A tryptophan at the end of a helix was the landmark of this site on the chi subunit of DNA polymerase III from Alteromonas. Acidic side chains lay one turn before it, and a loop carrying an arginine and a phenylalanine followed it. None of the binders described here was made or assayed, and all structures and outcomes were computed.

Target sequence: MPQVVFYQLVDSDNGVTAKASRLIADAYANKQKISVLCDTKAQAEQVDELLWQLPADRFVPHNLYGEGPPSGTPVEICWQPQQVARRQMVVNVGSGMIPSPNNHRKIIDFVPVDEKAKQAARVRYKNYQQAGCSMQFQSASS

Starting binder, a helical miniprotein of 68 residues: MRNLLRWVRKFEERIESIHDTDFFDELYEAAREGDVESLIEVLRRMLEEYDDPLIRDFLEWIEEMAKR

A model of the two together, with the target as the first chain:
Amino acid sequence: MPQVVFYQLVDSDNGVTAKASRLIADAYANKQKISVLCDTKAQAEQVDELLWQLPADRFVPHNLYGEGPPSGTPVEICWQPQQVARRQMVVNVGSGMIPSPNNHRKIIDFVPVDEKAKQAARVRYKNYQQAGCSMQFQSASS
Amino acid sequence: MRNLLRWVRKFEERIESIHDTDFFDELYEAAREGDVESLIEVLRRMLEEYDDPLIRDFLEWIEEMAKR
Repeated sequence: MPQVVFYQLVDSDNGVTAKASRLIADAYANKQKISVLCDTKAQAEQVDELLWQLPADRFVPHNLYGEGPPSGTPVEICWQPQQVARRQMVVNVGSGMIPSPNNHRKIIDFVPVDEKAKQAARVRYKNYQQAGCSMQFQSASS
Repeated sequence: MRNLLRWVRKFEERIESIHDTDFFDELYEAAREGDVESLIEVLRRMLEEYDDPLIRDFLEWIEEMAKR
């Protein structure tokens, strides 16, 4: 049963990427492989560039889908649901639901501050719950 | 390994604890020639002089890539 954790964001300028980069680096330190799902290739390229800089205390190997070595790197950045491989953790920075949640042990998702994006996150939460996932929520004050 | 120059450039942009350009001249020369073994040896010397986790992360990744 996959664990799905939604993280509440407090500021669009802090961005999902700053929070995601810490979670990704921690999973990498624990020898886990990660996929990141974005909405578009342009967004994936932005995440790729930011992971060169974040988190400040780690240099995490990563690649865009299709650009890594044949076995891939520990962190693969995708922009189409069908690109998401069977990996221990998936980080959803896009607006769509992660496909086939049972392929993963842990799914990281976010609740943005924008009201439209927040509503989309509520739909994802319900869909994961209806799929039988174990749901958790992290408020911004924690 | 055709992305070695890109990786060295990204590493240089990140590492703030080192102001000695002689190490980076050596890294860039090794990367231009695809000389992974020289790259590893330079990174090991850097790590001996500077206790920086970014050097360790980069060295570990380059060593892993060299095994394939």

The starting binder met the target with its first and fourth helices. The first faced the target's Asp48, Glu49 and Trp52 and reached the loop beyond, while the fourth lay along the target's Arg58, Phe59 and Pro61. All replacements were made in the binder, each time on the best design so far.

Trial 1 was Lys10Gly/Leu54Glu. In the first helix, Lys10 had formed a salt bridge with the target's Glu49 and rested on Trp52. In the fourth, Leu54 had only grazed the target's loop from Ala56 to Phe59. Predicted affinity went down. The variant could not be placed reliably on the target, so its contacts were unknown. Glycine gives up the charge and weakens helices, while glutamate puts a charge where a hydrocarbon had been, and either could have been responsible.

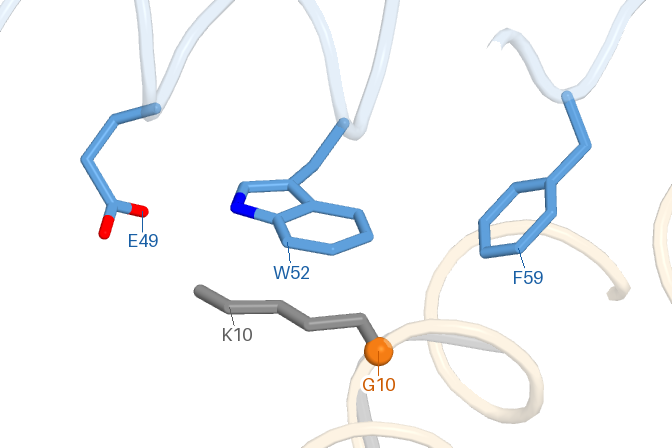
Lys10Gly, laid onto the earlier pose near the target's Glu49, Trp52 and Phe59, with the old side chain gray, the new one orange and target residues blue. The close-ups each come from a single predicted structure, whose polar contacts are dashed; the text goes by what most predictions agree on, which may be fewer bonds.

Trial 2 was Asp57Ile. The binder's Asp57, in the fourth helix, had made a salt bridge with the target's Arg58 and a hydrogen bond to the backbone of Phe59, and had packed against both. The modelled interface was plausibly less stable afterward. No dependable pose emerged, but isoleucine can make neither polar interaction, which probably accounted for the loss.

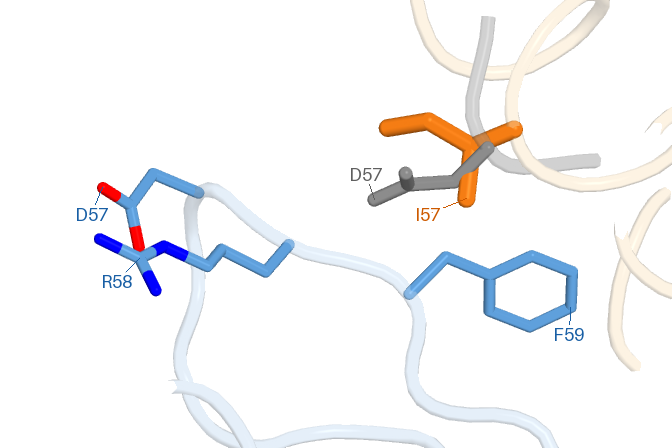
Asp57Ile beside the target's Asp57, Arg58 and Phe59.

Trial 3 combined Phe11Leu/Arg14Gln in the first helix. Phe11 had leaned on the target's Phe59, and Arg14 had hydrogen-bonded to the target's backbone at Trp52, Pro55, Ala56 and Arg58. The pair gave a weaker predicted binder. Its position on the target was uncertain. The carbonyls at the end of a helix welcome a positive charge, which glutamine lacks, although the loss of the aromatic ring at 11 may also have counted.

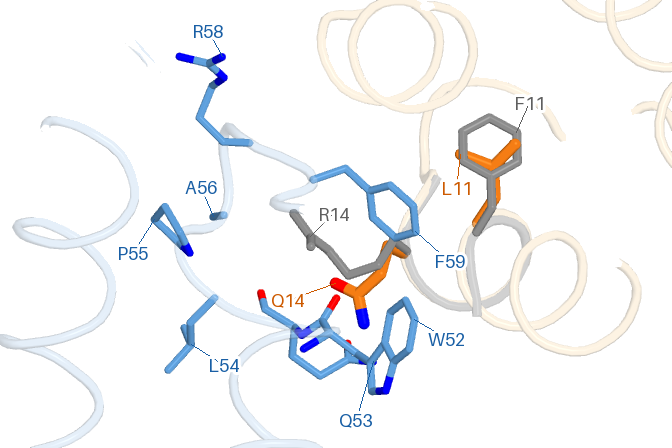
Phe11Leu/Arg14Gln, laid onto the earlier pose by the target's stretch from Trp52 to Phe59.

Trial 4 was Asp57Glu/Arg68Asn. Asp57 had held the target's Arg58 and Phe59, whereas Arg68, at the binder's tail, had no lasting contact. The prediction classed the variant as affinity-lowering. It had no trustworthy pose. Glutamate keeps the charge but carries it one carbon farther out, perhaps too far for the backbone hydrogen bond, though an effect of the tail could not be excluded.

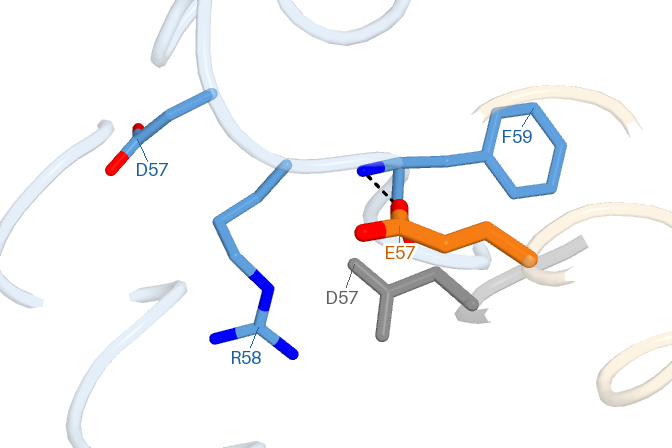
Asp57Glu with the target's Asp57, Arg58 and Phe59.

Trial 5, Arg14Glu/Asp57Phe, changed both binder residues that had hydrogen-bonded to the target's backbone between Trp52 and Phe59. Predicted binding worsened greatly. The modelling settled on no convincing arrangement. An acid at 14 would face carbonyl oxygens and a phenyl ring at 57 could not pair with Arg58 as a carboxylate does, so both helices may have lost their polar anchors at once.

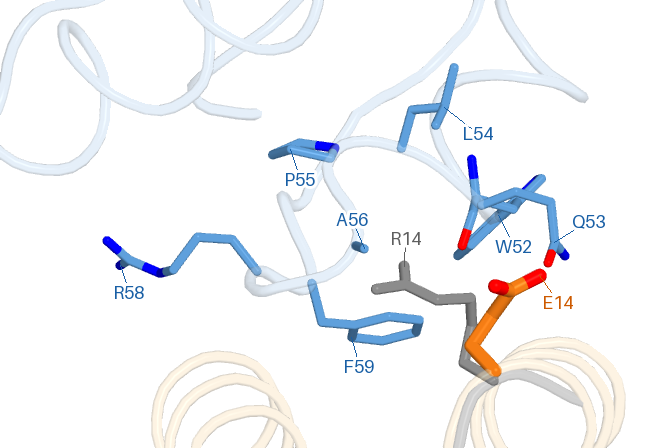
Arg14Glu, laid onto the earlier pose against the target's residues Trp52 to Phe59.

Trial 6 was Trp7Gln/Phe23Ala. The binder's Trp7 had packed against the target's Trp52, while Phe23, in the second helix, had no regular contact with the target. Computed affinity fell. Again the binder could not be positioned with confidence. Glutamine is a polar partner for an indole ring, and trimming Phe23 may have loosened the binder's own fold, but the two effects were not separable.

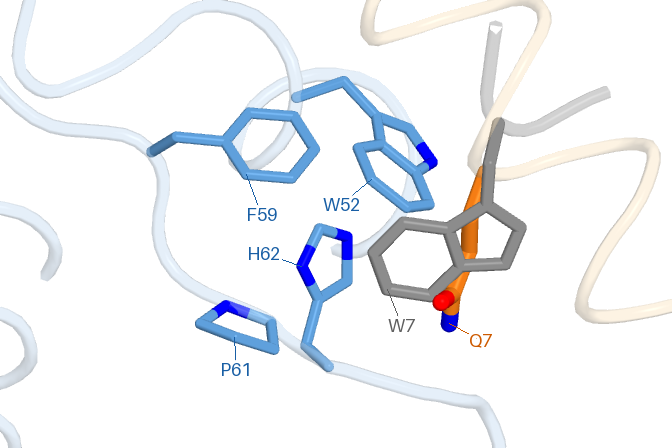
Trp7Gln near the target's Trp52, Phe59, Pro61 and His62.

Trial 7 was Leu54Glu/Phe58Ile, both in the fourth helix. Leu54 had brushed the target's loop, and Phe58 had packed on the target's Phe59. The predicted interface was plausibly less stable. No reliable pose was available to show why. Leu54Glu had now appeared in two losing variants, which cast suspicion on it, but here the loss of an aromatic neighbour for Phe59 was an equally reasonable cause.

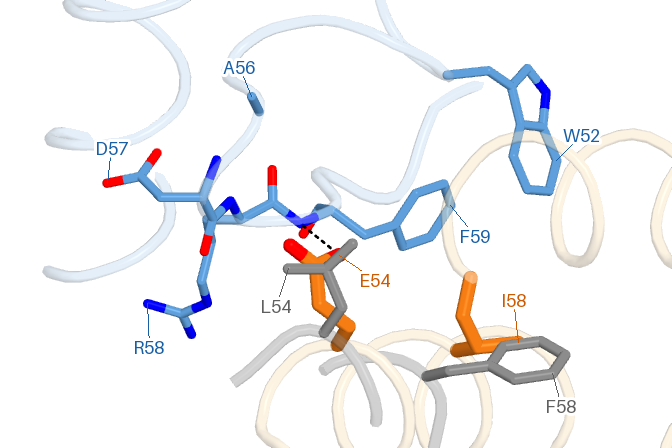
Leu54Glu/Phe58Ile with the target's Trp52 and its loop from Ala56 to Phe59.

Trial 8 tested Asp57Gln alone, at the position that had bridged to the target's Arg58 and bonded to the backbone of Phe59. With glutamine in place, the binder was expected to be weaker. Its pose was unresolved. An amide can still form hydrogen bonds, so polarity alone seemed insufficient without the charge or short reach of aspartate.

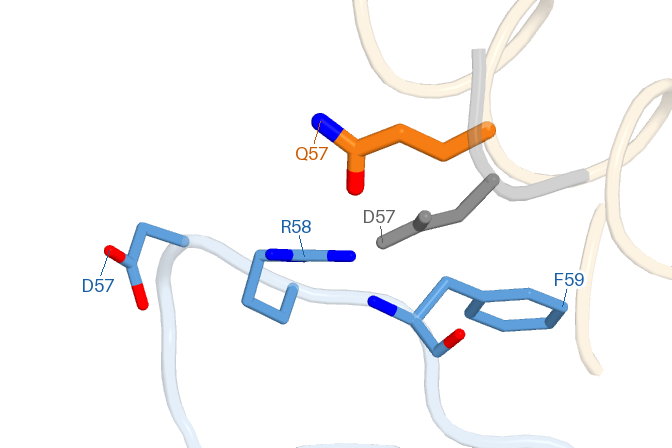
Asp57Gln next to the target's Asp57, Arg58 and Phe59.

Trial 9 was Arg6Lys. From the first helix, Arg6 had formed salt bridges with the target's Asp48 and Glu49 and had lain against Trp52. The replacement was predicted to enhance affinity, and the variant became the best design so far. Lys6 kept the packing on Trp52 but neither salt bridge, so the contacts did not explain the gain. They did suggest that those bridges were dispensable, as solvent-exposed ion pairs often are.

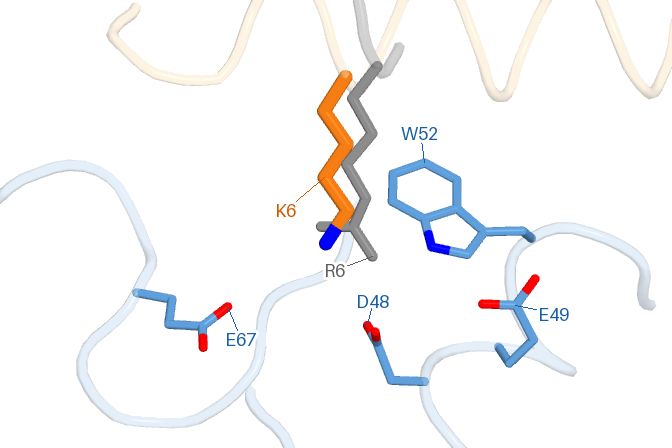
Arg6Lys among the target's Asp48, Glu49, Trp52 and Glu67.

Trial 10 was Leu54Gln, made with Lys6 retained. In this design Leu54 had packed on the target's Arg58 and Phe59. Binding worsened in the model. Gln54 touched the same residues and the target's Asp57 as well, but the binder's Phe11 came off Phe59, and its Arg68 lost a hydrogen bond to the target's Ser71. Together with the glutamate variants, this suggested that position 54 preferred a nonpolar side chain.

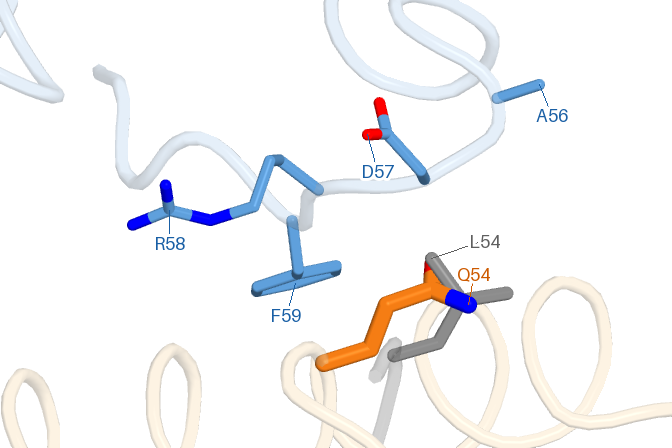
Leu54Gln along the target's Ala56, Asp57, Arg58 and Phe59.

Trial 11 was Asp57His. The aspartate had kept its salt bridge to the target's Arg58 and its hydrogen bond to the Phe59 backbone. Predicted affinity dropped. His57 packed on both residues but bonded instead to the backbone of the target's own Asp57, and the binder's Met65 picked up the target's Thr73. These contacts apparently did not make up for the missing carboxylate.

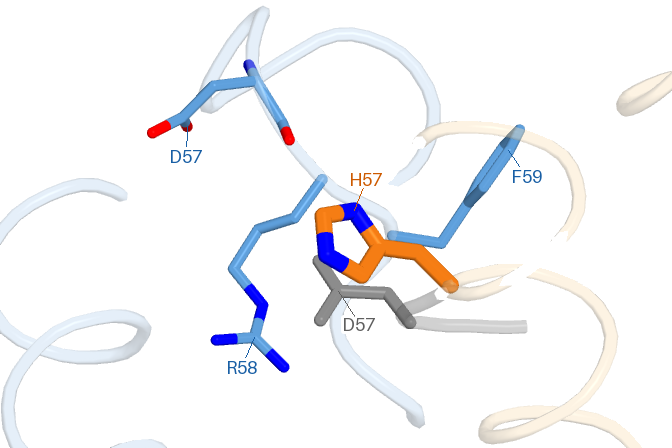
Asp57His facing the target's Asp57, Arg58 and Phe59.

Trial 12, Asp57Gly, removed the side chain that had engaged the target's Arg58 and Phe59. The computed interface was plausibly less stable. Gly57 hardly reached Phe59, and the binder shifted, bringing its Phe58 and Trp61 onto the target's Trp52 and giving Trp61 a hydrogen bond to the backbone of His62. The movement suggested that the aspartate had helped fix the position of the fourth helix, and that bulk was not the only problem with its other substitutes.

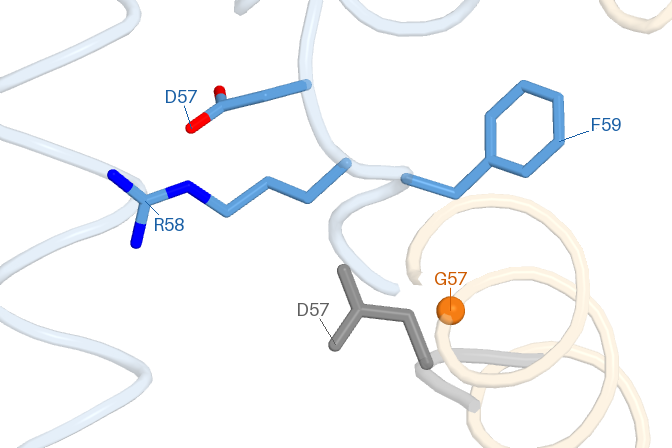
Asp57Gly by the target's Asp57, Arg58 and Phe59.

Trial 13 was Leu54Ile, exchanging the leucine that had rested on the target's Arg58 and Phe59 for its isomer. The result was a much stronger predicted binder, which became the best design so far. Ile54 packed on the target's Asp57 and Arg58, and the binder's Arg68 no longer sat near the like charge of the target's Lys33. Unlike glutamine or glutamate, isoleucine stays nonpolar, and its earlier branch may have fitted the loop better. These modest changes did not fully explain so large a gain.

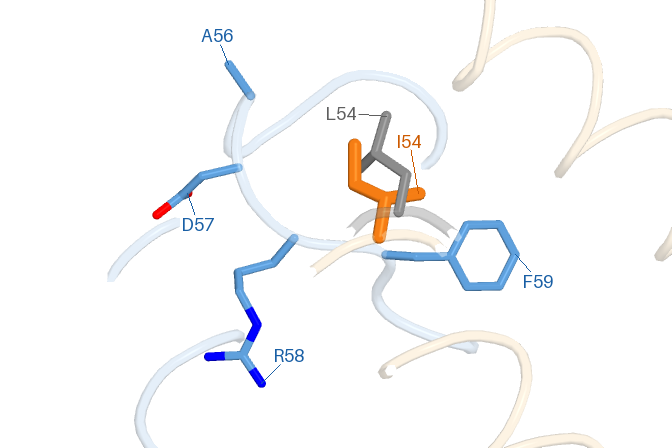
Leu54Ile against the target's Ala56, Asp57, Arg58 and Phe59.

Trial 14 was Trp61Phe, on the design carrying Lys6 and Ile54. Trp61, in the fourth helix, had spread across the target's Pro61, Pro69, Thr73 and Pro74. The variant was computed to be affinity-lowering. Phe61 retained only Pro61 and Thr73, and Ile54 lost touch with the target's Asp57. Proline rings pack well against aromatic faces, and the smaller ring probably covered too little of this patch.

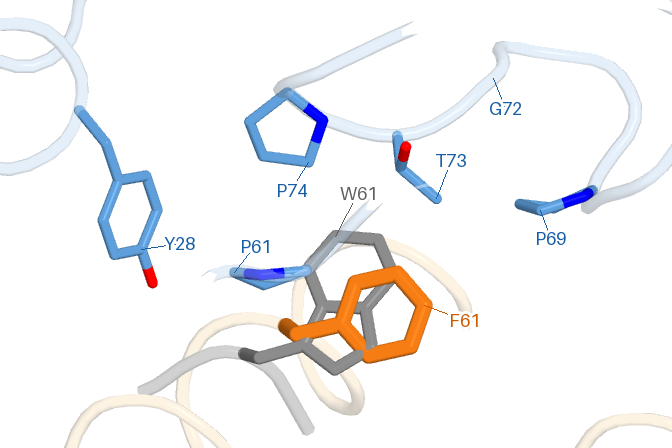
Trp61Phe with the target's Tyr28, Pro61, Pro69, Thr73 and Pro74.

Trial 15 was Trp7Met/Arg14Lys. Trp7 had by now been packing on the target's Trp52, Phe59, Pro61 and Thr73. Arg14 had bonded to the backbone of Trp52, Pro55, Ala56 and Arg58. Predicted binding improved, and both replacements were carried into the best design so far. Met7 touched only Trp52, while Lys14 bonded to the backbone of Trp52, Gln53, Pro55 and Arg58 and added packing on Trp52, Ala56 and Phe59. The binder's Arg2 also reached Trp52, and its Trp61 reached His62. Unlike the earlier substitutes at these positions, the pair kept 7 nonpolar and 14 positive, which may be why it suited the site. Neither replacement could be credited alone.

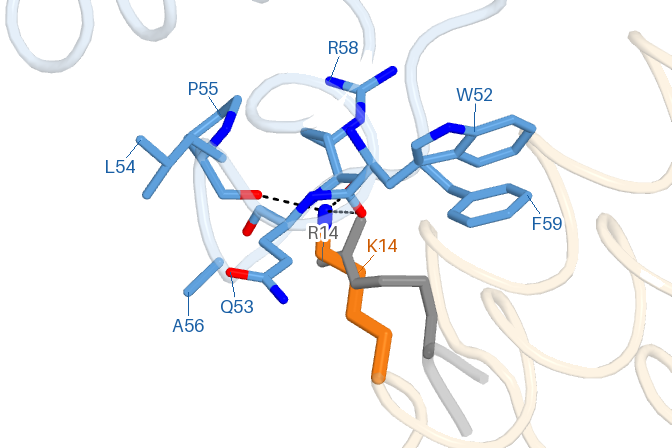
Arg14Lys beside the target's stretch from Trp52 to Phe59.

Trial 16 was Lys10Arg/Phe58His. Lys10 had paired with the target's Glu49 and packed on Trp52 and Phe59, and Phe58 had also packed on Phe59. Predicted affinity fell sharply. Arg10 kept Glu49 and Trp52 but left Phe59, as did the binder's Phe11, while His58 stayed against that ring. Arg2 slipped off Trp52, although Trp61 and Met65 gained contacts elsewhere. A thinner, more polar cover over the target's Phe59 was a likely cause, to which either replacement could have contributed.

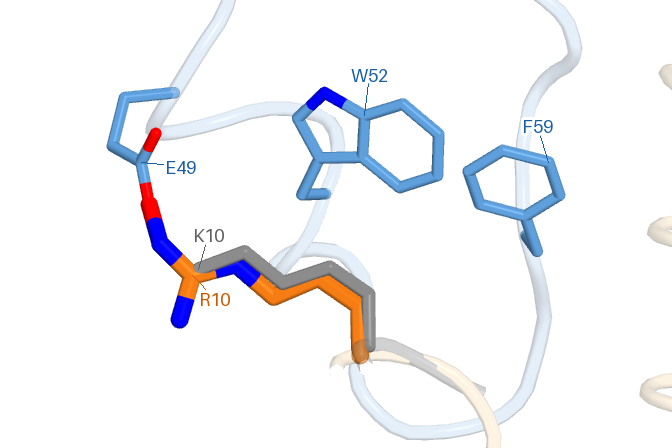
Lys10Arg near the target's Glu49, Trp52 and Phe59.

Trial 17 was Glu12Arg/Trp61Phe. Glu12, in the first helix, had no persistent target contact, while Trp61 now lay against the target's Trp52 and the run from Phe59 to His62. The modelled interface was plausibly far less stable. Arg12 remained out of contact, and Phe61 touched Phe59, Pro61 and Thr73. The binder's Phe58 gained Trp52, but Arg2 and Lys6 both lost it, and Lys10 lost Phe59. The direction agreed with Trp61Phe alone, although the charge reversal at 12 may have added to the cost.

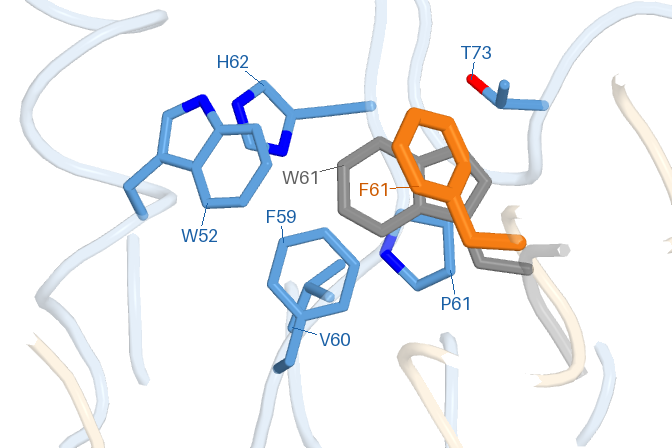
Trp61Phe with the target's Trp52, Phe59, Val60, Pro61, His62 and Thr73.

Trial 18 was Glu60Lys. Glu60, in the fourth helix, had hydrogen-bonded to the target's Tyr28. The variant was predicted to bind about as well as the best design so far, and was not kept. Lys60 only skimmed Tyr28, while the binder's Arg68 formed a hydrogen bond with the target's Ser71. The bond to Tyr28 was therefore probably worth little, or was offset by the new one.

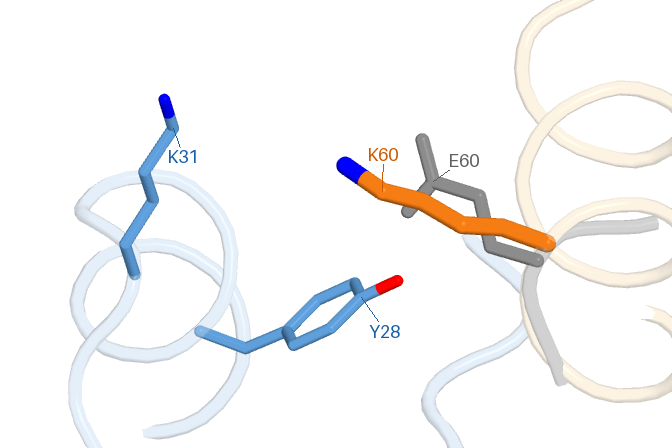
Glu60Lys beside the target's Tyr28 and Lys31.

Trial 19 was Met65Leu, late in the fourth helix, where the methionine had no consistent contact with the target. The prediction marked it as strongly affinity-lowering. Leu65 made no steady contact either, yet Arg2 and Lys6 left the target's Trp52, and Lys14 lost its bond to the Gln53 backbone. The fourth helix gained contacts with the target's Tyr28 and Pro74. Local contacts offered no explanation, but the branched side chain may have altered the binder's own packing and tilted it away from Trp52.

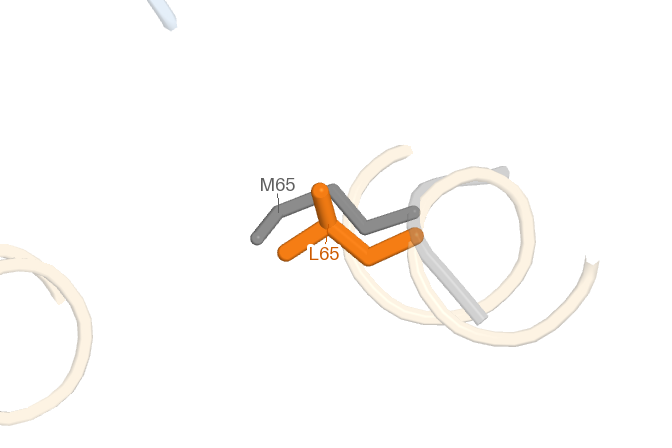
Met65Leu, with the old binder laid onto the new pose and no target residue close enough to be drawn.

The best design overall was the one from trial 15, carrying Arg6Lys/Trp7Met/Arg14Lys/Leu54Ile. It was predicted to bind far better than the starting binder, and its interface was modelled with confidence.

Final sequence: MRNLLKMVRKFEEKIESIHDTDFFDELYEAAREGDVESLIEVLRRMLEEYDDPIIRDFLEWIEEMAKR

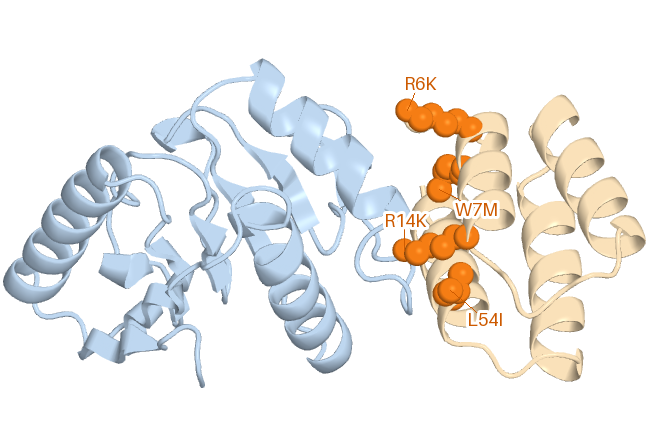
The whole final complex, with the target pale blue, the binder pale orange and the side chains that differ from the start as orange spheres.

Taken together, the predictions favored a binder that enclosed the target's Trp52 and Phe59 and secured the loop between them with polar anchors. In the final model, the binder's Arg2, Lys6, Met7, Lys10, Lys14 and Trp61 surrounded Trp52, and its Lys10, Phe11, Lys14, Ile54, Asp57, Phe58 and Trp61 lay on Phe59. Arg2 and Lys10 also paired with the target's Asp48 and Glu49, respectively.

The best-supported preferences on the binder were aspartate at 57 for the target's Arg58 and Phe59 backbone, isoleucine at 54 against the loop, tryptophan at 61, lysine over arginine at 6, and methionine over leucine at 65. Paired replacements pointed less firmly to a positive side chain at 14 for the backbone carbonyls, a nonpolar one at 7, lysine at 10 and phenylalanine at 11 and 58. Position 60 tolerated either charge. The predictions argued against replacing the binder's Asp57, making 54 polar, shrinking the ring at 61, or assuming that a residue outside the interface was free to change.